Q: What is the target?

A: It is large ribosomal subunit protein uL13 from the Parcubacteria group, or possibly one domain of it.

Q: Where is the site, given these sequences?

Target: MIKIDANNLILGRVATEIATYLLGKHRASYVPYKITGEIVEVNNSEKIVVTGKKMLQKNYYHHTGYPGHLKTIKMKELSKADLLRQAVWNMLPKNKLRVERFKLLKLV

Starting binder, a 94-residue minibinder: SNDIHRYIFIMLLNAYFRLSNGEELGEPEREAIEVIAQVLESRDEEYIEDATEALIAVAEESEEARELILRTLREAAKDEEIRDIAEEIIEEIQ

This is the structural model for those sequences.
């Protein structure tokens, strides 16, 4: 298990570090076709530094895609944990191991 | 803009995270599944691919979520513009 304190860490940099551990690239036994990563426990995810326009900050309503059954959603404000999970997902290779690697991420 | 598509995808990741930890879907995650047609209609291959992977993963974590996803995708398949995509995802989940 790898423990990361995300306090004051920049979103993109901490996401890259997390992805490295999830892949297992920090280990000599790393091979791209096996699960060699570790559980990564991240603390203080709400204290990460987010820059630019990465956060959604407004309620938004959409209709569903078919007539007579309109459904409107109200977009909640995204948390920094939400943004971190997306950033980590985006940095994992697009293959059938992606989900299993993503599952090793724990935000506390 | 892509704000709604990105939001829906983030809620699908939240669904996976909650279910994989033994929690239940919250309202935002359930609503995102129910409007998945928005992502399929976008023609944004990256968002469609990411959403597809997330839906399959969510469906594997909970029978209840699987049934919600399948029902939603069958409704989406009524739209000719996204039918092929919706049916492809259904086939992968079944």
């Amino acid at each position: 298990m790898i423990k990361i304190d995300a306090n004051n860490l920049i979103l993109g940099r901490v996401a890259t570090e997390i992805a490295t551990y999830l892949l297992g690239k920090h280990r000599a036994s790393y091979v791209p076709y096996k699960i060699t990563g570790e559980i990564v426990e991240v603390n203080n995810s709400e204290k990460i530094v987010v820059t630019g326009k990465k956060m959604l900050q407004k309620n938004y309503y959409h209709h569903t895609g078919y007539p007579g059954h309109l459904k409107t959603i109200k977009m909640k404000e995204l948390s920094k944990a939400d943004l971190l999970r997306q950033a980590v997902w985006n940095m994992l290779p697009k293959n059938k191991l992606r989900v299993e690697r993503f599952k090793l991420l724990k935000l506390v | 803009s892509n704000d709604i598509h990105r939001y829906i995808f983030i809620m699908l990741l939240n669904a996976y995270f909650r279910l994989s930890n033994g929690e239940e879907l919250g309202e935002p995650e359930r609503e995102a599944i129910e409007v998945i047609a928005q992502v399929l209609e976008s023609r944004d291959e990256e968002y469609i691919e990411d959403a597809t992977e997330a839906l399959i993963a969510v469906a594997e974590e909970s029978e209840e979520a699987r049934e919600l996803i399948l029902r939603t995708l069958r409704e989406a398949a009524k739209d000719e513009e996204i039918r092929d995509i919706a049916e492809e995802i259904i086939e992968e989940i079944q």

A: The site spans the target's strand residues H62, I73 and M75, loop residues K76 and L78, and a helical surface including R85, Q86, W89, R98 and F102. The binder's first helix lies across it, flanked by the second and third. All structures and binding outcomes here are computer predictions, with nothing measured in a lab. Each trial is compared with the reference, the best design so far.

Q: The first trial changes E to D at position 34, in the binder's second helix, where E34 forms a salt bridge with the target's K71. What happens?

A: The change is predicted to be neutral and is not kept. D34 makes the same bridge, so the shorter acid apparently reaches far enough.

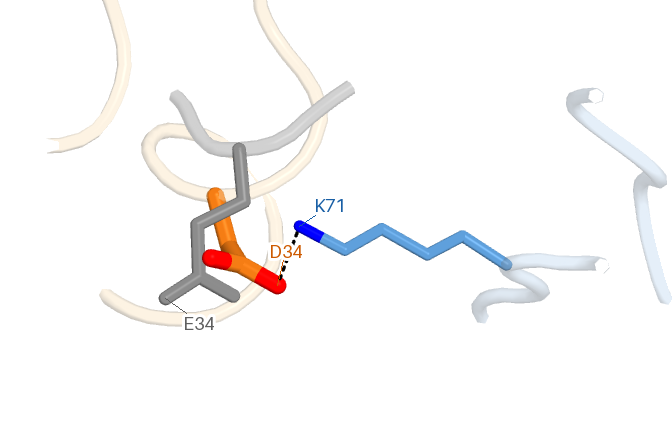
E to D at position 34 near the target's K71, with the old side chain gray, the new one orange and target residues blue. Dashes in these pictures mark polar contacts in a single prediction; the description keeps to bonds found in a majority of the models.

Q: What about D to P at position 3 and I to L at position 10, in the first helix? D3 grazes the target's M75, while I10 rests against L78, D82 and Q86.

A: The pair is predicted to be deleterious and is dropped. P3 still grazes M75, but L10 loses D82, and the binder's L13 loses the target's F102. Leucine's different branching may fit poorly, or proline may disturb the start of the helix.

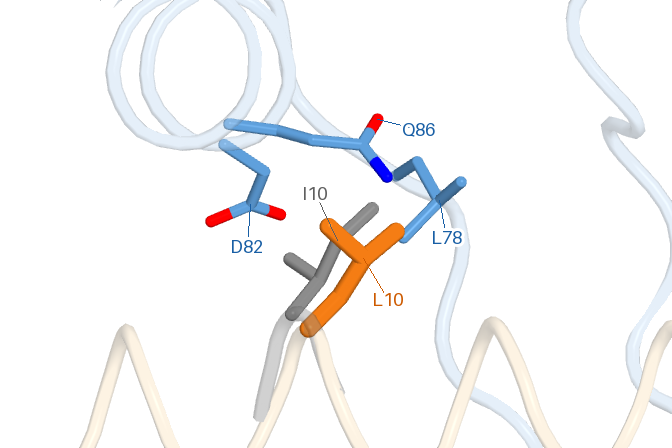
I to L at position 10, with the target's L78, D82 and Q86.

Q: The binder's N14 hydrogen-bonds to the target's D82 and R85. How does N to S at position 14 fare?

A: It is predicted to be beneficial and enters the reference. S14 only brushes those residues, but the binder's L13 gains contact with R85, and its E60 pairs with the target's K103. A smaller side chain may let the helix settle differently.

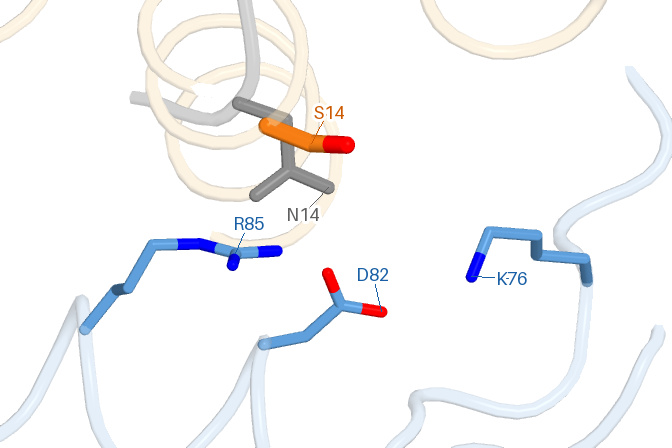
N to S at position 14, with the target's K76, D82 and R85.

Q: And Q to M at position 38? Q38 hydrogen-bonds to the target's H62 and leans on T64.

A: The prediction is neutral, so Q38 stays. M38 has no lasting target contact, suggesting that this hydrogen bond contributes little.

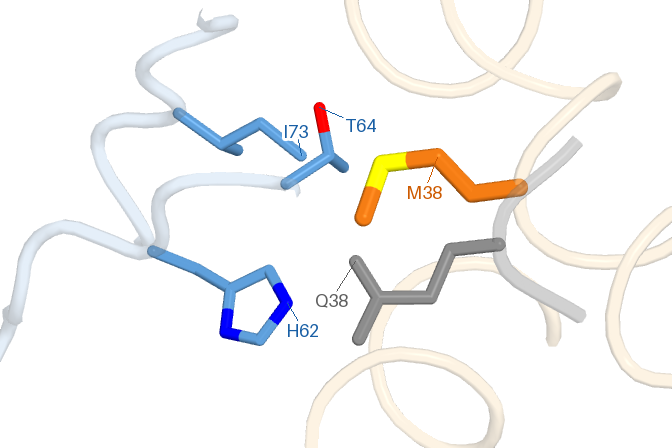
Q to M at position 38, with the target's H62, T64 and I73.

Q: Next come D to N at position 3, R to G at position 6 and D to E at position 50. D3 grazes the target's M75, R6 hydrogen-bonds to Q86, and D50, in the third helix, hydrogen-bonds to W89 and pairs with R98.

A: This trial is predicted to be strongly deleterious and is discarded. N3 skims Y60 and M75, and E50 keeps both polar interactions, though it nestles less against W89. G6 loses Q86 entirely. Glycine also destabilizes helices, making it a plausible but unproven culprit.

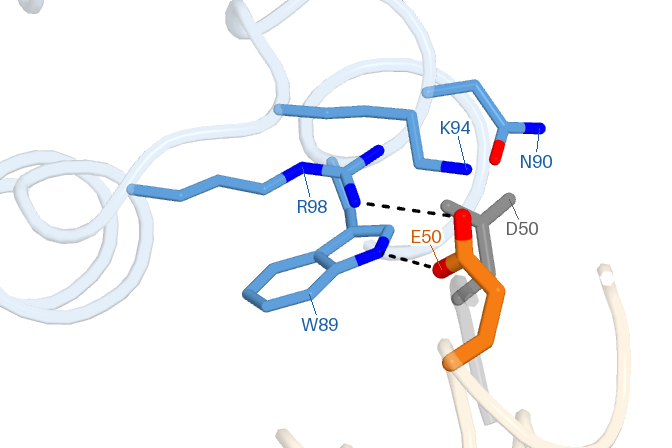
D to E at position 50, with the target's W89, N90, K94 and R98.

Q: The binder's S20 has no consistent contact. What does S to V at position 20 do?

A: It is predicted to be neutral and is left out. V20 just reaches the target's K106, probably too lightly to matter.

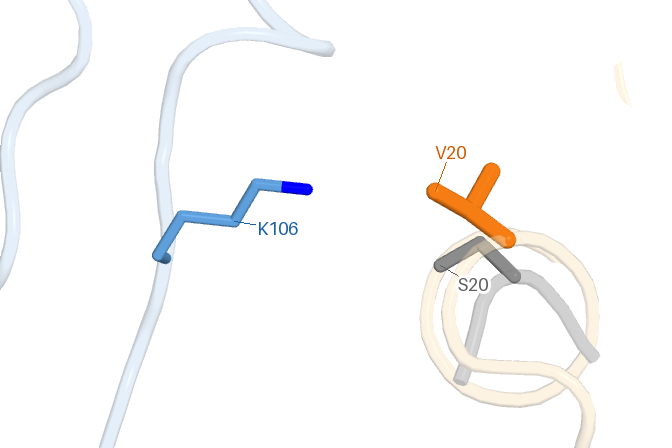
S to V at position 20, with the target's K106.

Q: What of M to A at position 11 with L to I at position 13? M11 lies against the target's K76, and L13 against R85, W89 and F102.

A: A large deleterious effect is predicted, so neither is kept. A11 loses K76, I13 loses R85, and the binder's D50 no longer hydrogen-bonds to W89. Alanine is probably too short, and isoleucine's branch near the backbone may fit badly, but their effects cannot be separated.

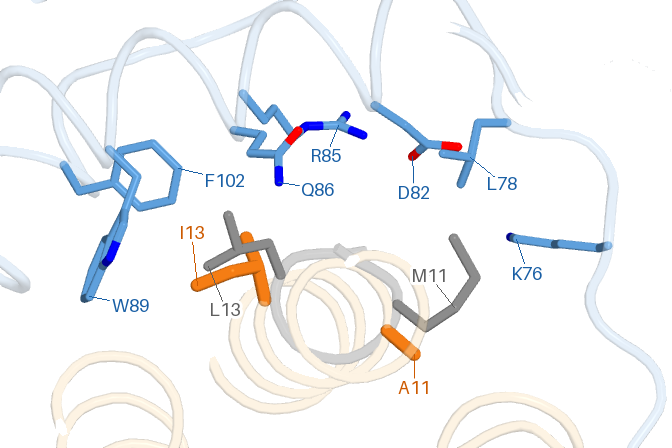
M to A at position 11 and L to I at position 13, with target residues including K76, R85, W89 and F102.

Q: Another trial combines I to W at position 4, E to Y at position 31 and E to T at position 41. I4 sits against the target's I73 and M75, while E31 skims I73 and E41 skims H63.

A: The combination is predicted to be deleterious and is set aside. Both new rings contact H62 and M75, Y31 also meets I73, and T41 loses contact. The binder's V35 comes away from K71 and I73, so the rings may crowd this strand surface.

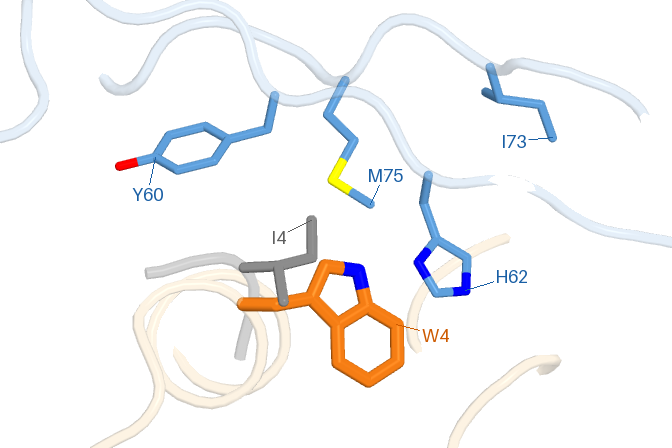
I to W at position 4, with the target's Y60, H62, I73 and M75.

Q: How about F to M at position 9 with S back to N at position 14? F9 contacts the target's Q86 and W89, and S14 brushes D82 and R85.

A: Together they are predicted to be neutral, and the reference stands. M9 only grazes W89, while N14 regains its hydrogen bonds. Serine's earlier advantage may therefore be modest or depend on its neighbors.

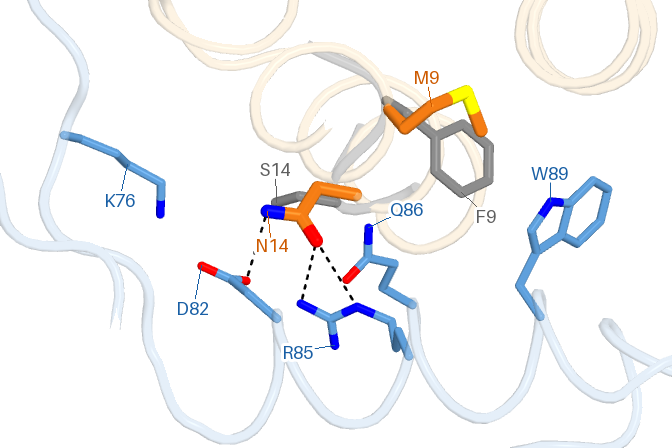
F to M at position 9 and S to N at position 14, with target residues including D82, R85 and W89.

Q: What about D to E at position 3, where D3 lightly meets the target's M75?

A: The predicted effect is neutral, and D3 remains. The longer E3 lies more fully against M75, with no evident gain.

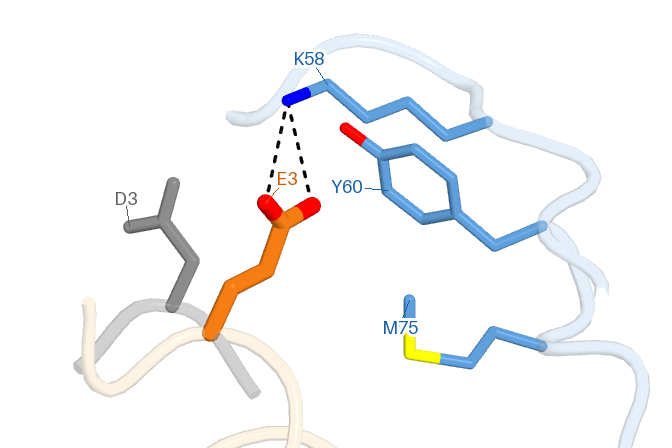
D to E at position 3, with the target's K58, Y60 and M75.

Q: Consider R to Y at position 6, F to W at position 9 and E to Q at position 31. R6 hydrogen-bonds to the target's Q86, F9 touches Q86 and W89, and E31 skims I73.

A: These are predicted to be highly deleterious and go no further. Y6 touches Q86 without the hydrogen bond, W9 retains only W89, and Q31 skims I73 and K74. The binder's L13 loses R85 and F102, and D50 loses its bond to W89. Bulky rings may displace the first helix. Both trials replacing R6 fare badly, though neither isolates it.

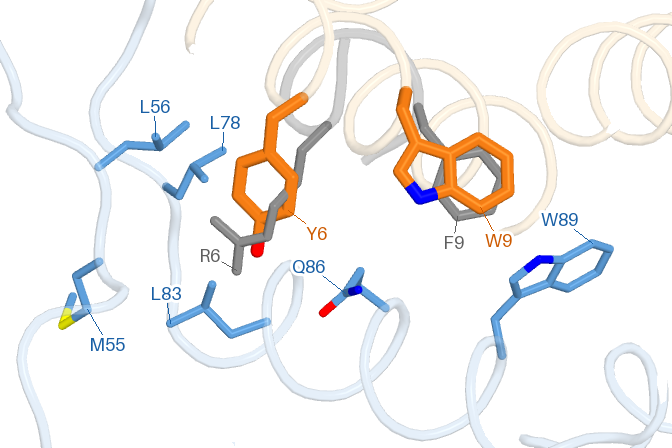
R to Y at position 6 and F to W at position 9, with target residues including L83, Q86 and W89.

Q: And F to M at position 9, P to G at position 28 and E to Q at position 75? F9 meets the target's Q86 and W89, P28 rests on K76, and E75, in the fourth helix, grazes Y66.

A: The set is predicted to be neutral and is not adopted. M9 keeps W89, while G28 and Q75 make no stable contact. None of the three original side chains seems essential.

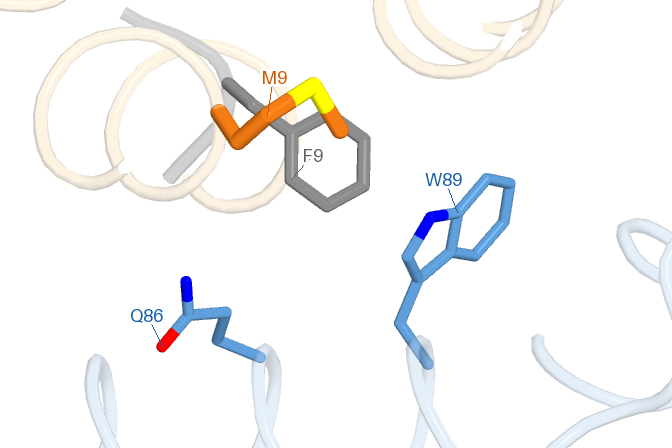
F to M at position 9, with the target's Q86 and W89.

Q: E34 and E46 form salt bridges with the target's K71 and K94, respectively. What follows from E to A at position 34 and E to D at position 46?

A: A neutral result is predicted, leaving the reference as it is. D46 preserves its bridge, while A34 only brushes K71. That lost bridge appears dispensable, as exposed charge pairs often are.

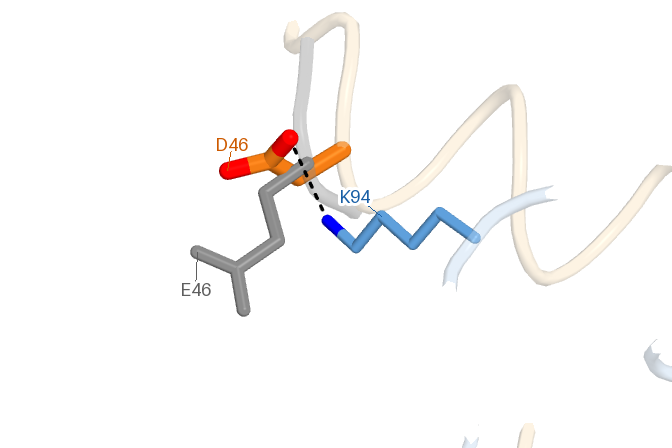
E to D at position 46, with the target's K94.

Q: What about Y to L at position 16 and E to A at position 53? Y16 lies against the target's F102 and K103, while E53 touches W89 and pairs with R98.

A: The pair is predicted to be beneficial, and both join the reference. L16 keeps both partners, and A53 keeps W89 but gives up the bridge. The binder's F17 and N21 now engage the target's K106. Smaller nonpolar side chains may suit this aromatic surface, though neither change can claim the credit alone.

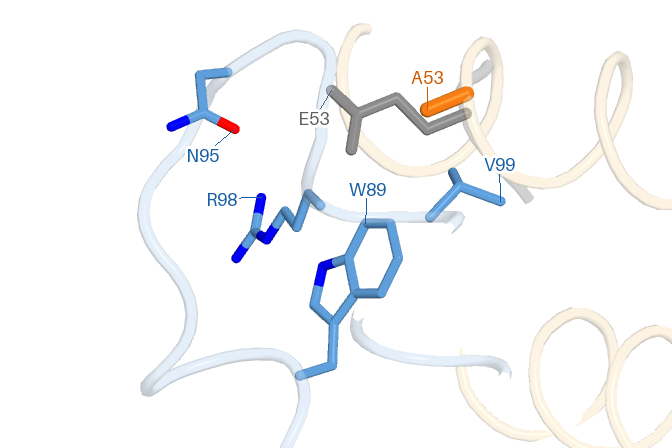
E to A at position 53, with the target's W89, N95, R98 and V99.

Q: S20 now touches the target's K103. How does S to V at position 20 fare here?

A: It is again predicted to be neutral and is not retained. V20 also touches K103, while the binder's N21 loses its hydrogen bond to K106, apparently at little cost.

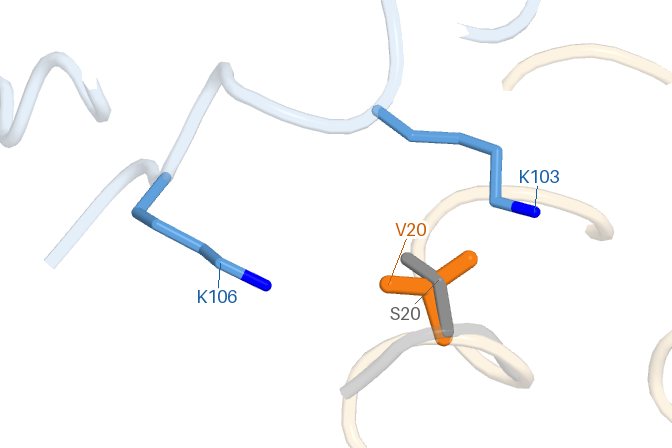
S to V at position 20, with the target's K103 and K106.

Q: And E to R at position 41 with A to L at position 54? E41 skims the target's G65 and Y66, and A54 has no regular partner.

A: This comes out neutral in the prediction, so neither is carried forward. R41 skims H63 and G65. L54 reaches W89, but the binder's A53 loses that contact and D50 loses its hydrogen bond there, perhaps an even trade.

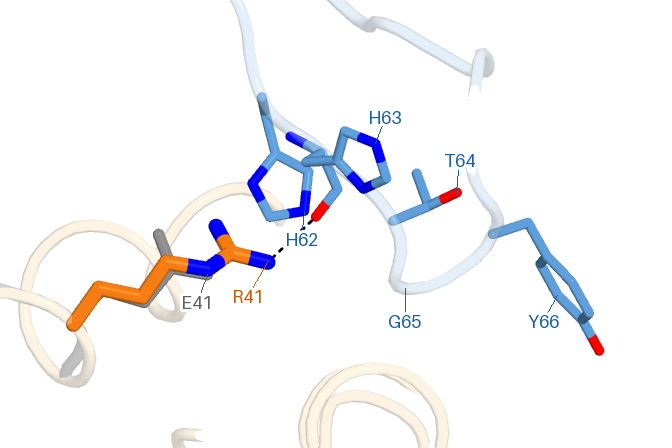
E to R at position 41, with the target's H62, H63, T64, G65 and Y66.

Q: Take Y to W at position 7, L to Q at position 16 and E to W at position 31. Y7 contacts the target's M75, K76 and L78 and hydrogen-bonds to K76's backbone. L16 touches F102 and K103, and E31 grazes I73 and K74.

A: The trio is predicted to be deleterious and is dropped. W7 preserves the tyrosine's interactions and W31 lies against H62 and I73, but Q16 loses F102. Giving up that nonpolar contact, or again placing a ring at position 31, may be responsible.

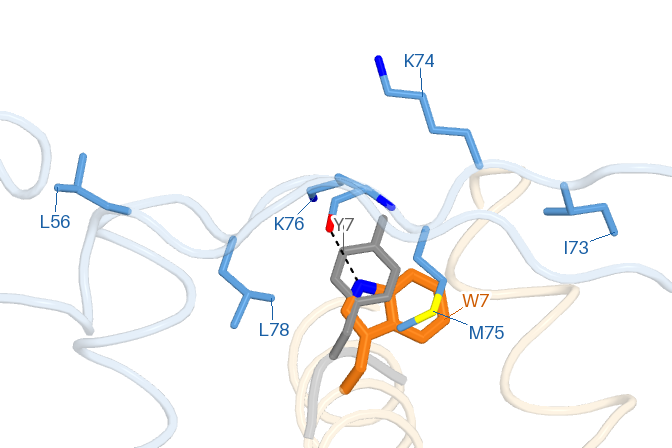
Y to W at position 7, with target residues including M75, K76 and L78.

Q: What about F to L at position 9, F to S at position 17 and A to L at position 54? F9 touches the target's W89, F17 touches R85, K106 and L107, and A54 has no regular partner.

A: These are predicted to be beneficial, and all three are kept. L9 leaves the interface, S17 retains only R85, and L54 settles against W89. The binder's L13 regains R85. Removing two rings may give the first helix room. L54 brought no gain alongside R41, so it cannot simply take the credit.

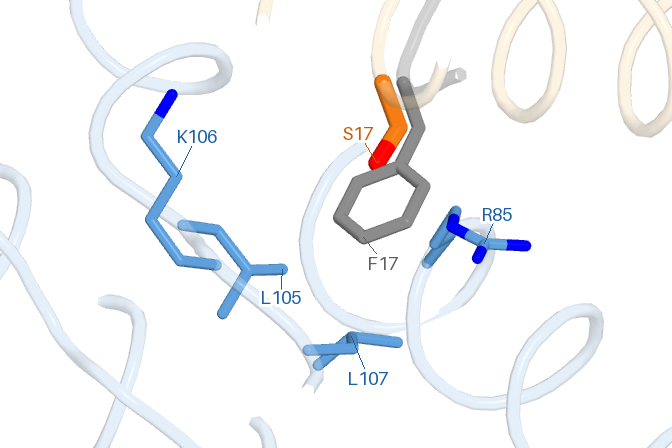
F to S at position 17, with the target's R85, L105, K106 and L107.

Q: Which design is best overall?

A: This latest reference, whose modelled interface is confident and whose predicted binding is far better than the start's. It carries L9, S14, L16, S17, A53 and L54.

Its sequence is: SNDIHRYILIMLLSALSRLSNGEELGEPEREAIEVIAQVLESRDEEYIEDATALLIAVAEESEEARELILRTLREAAKDEEIRDIAEEIIEEIQ

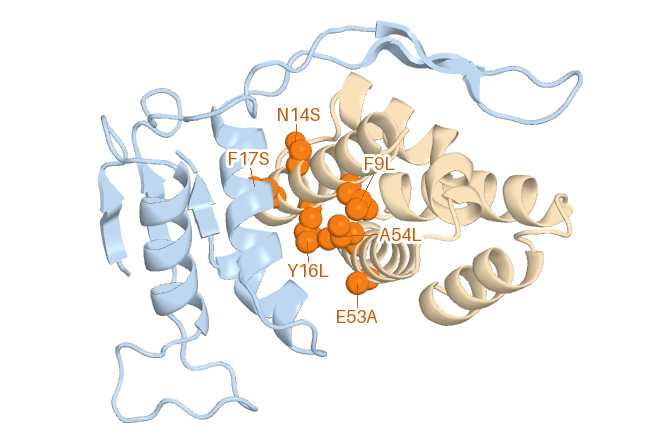
The final complex, with the target pale blue, the binder pale orange and side chains that differ from the start as orange spheres.

Q: What does this target want from a binder?

A: The predictions favor a first helix that carries the interface with nonpolar side chains: I4 and Y7 over the target's I73 and M75, I10 on L78, M11 along K76, and L13 and L16 against F102. They also favor keeping the binder's R6 hydrogen-bonded to Q86. In the third helix, the best design has an acid at position 50 for the target's W89 and R98, and leucine at 54 against W89.

Smaller side chains are favored at binder positions 9, 14, 16, 17 and 53, even at the cost of hydrogen bonds or a salt bridge, while positions 20, 34 and 38 look tolerant. The predictions discourage replacing R6, I10, M11 or L13, putting large rings at 4 or 31, and placing tryptophan at 9 or glutamine at 16. Those warnings all come from combined changes, so each is tentative.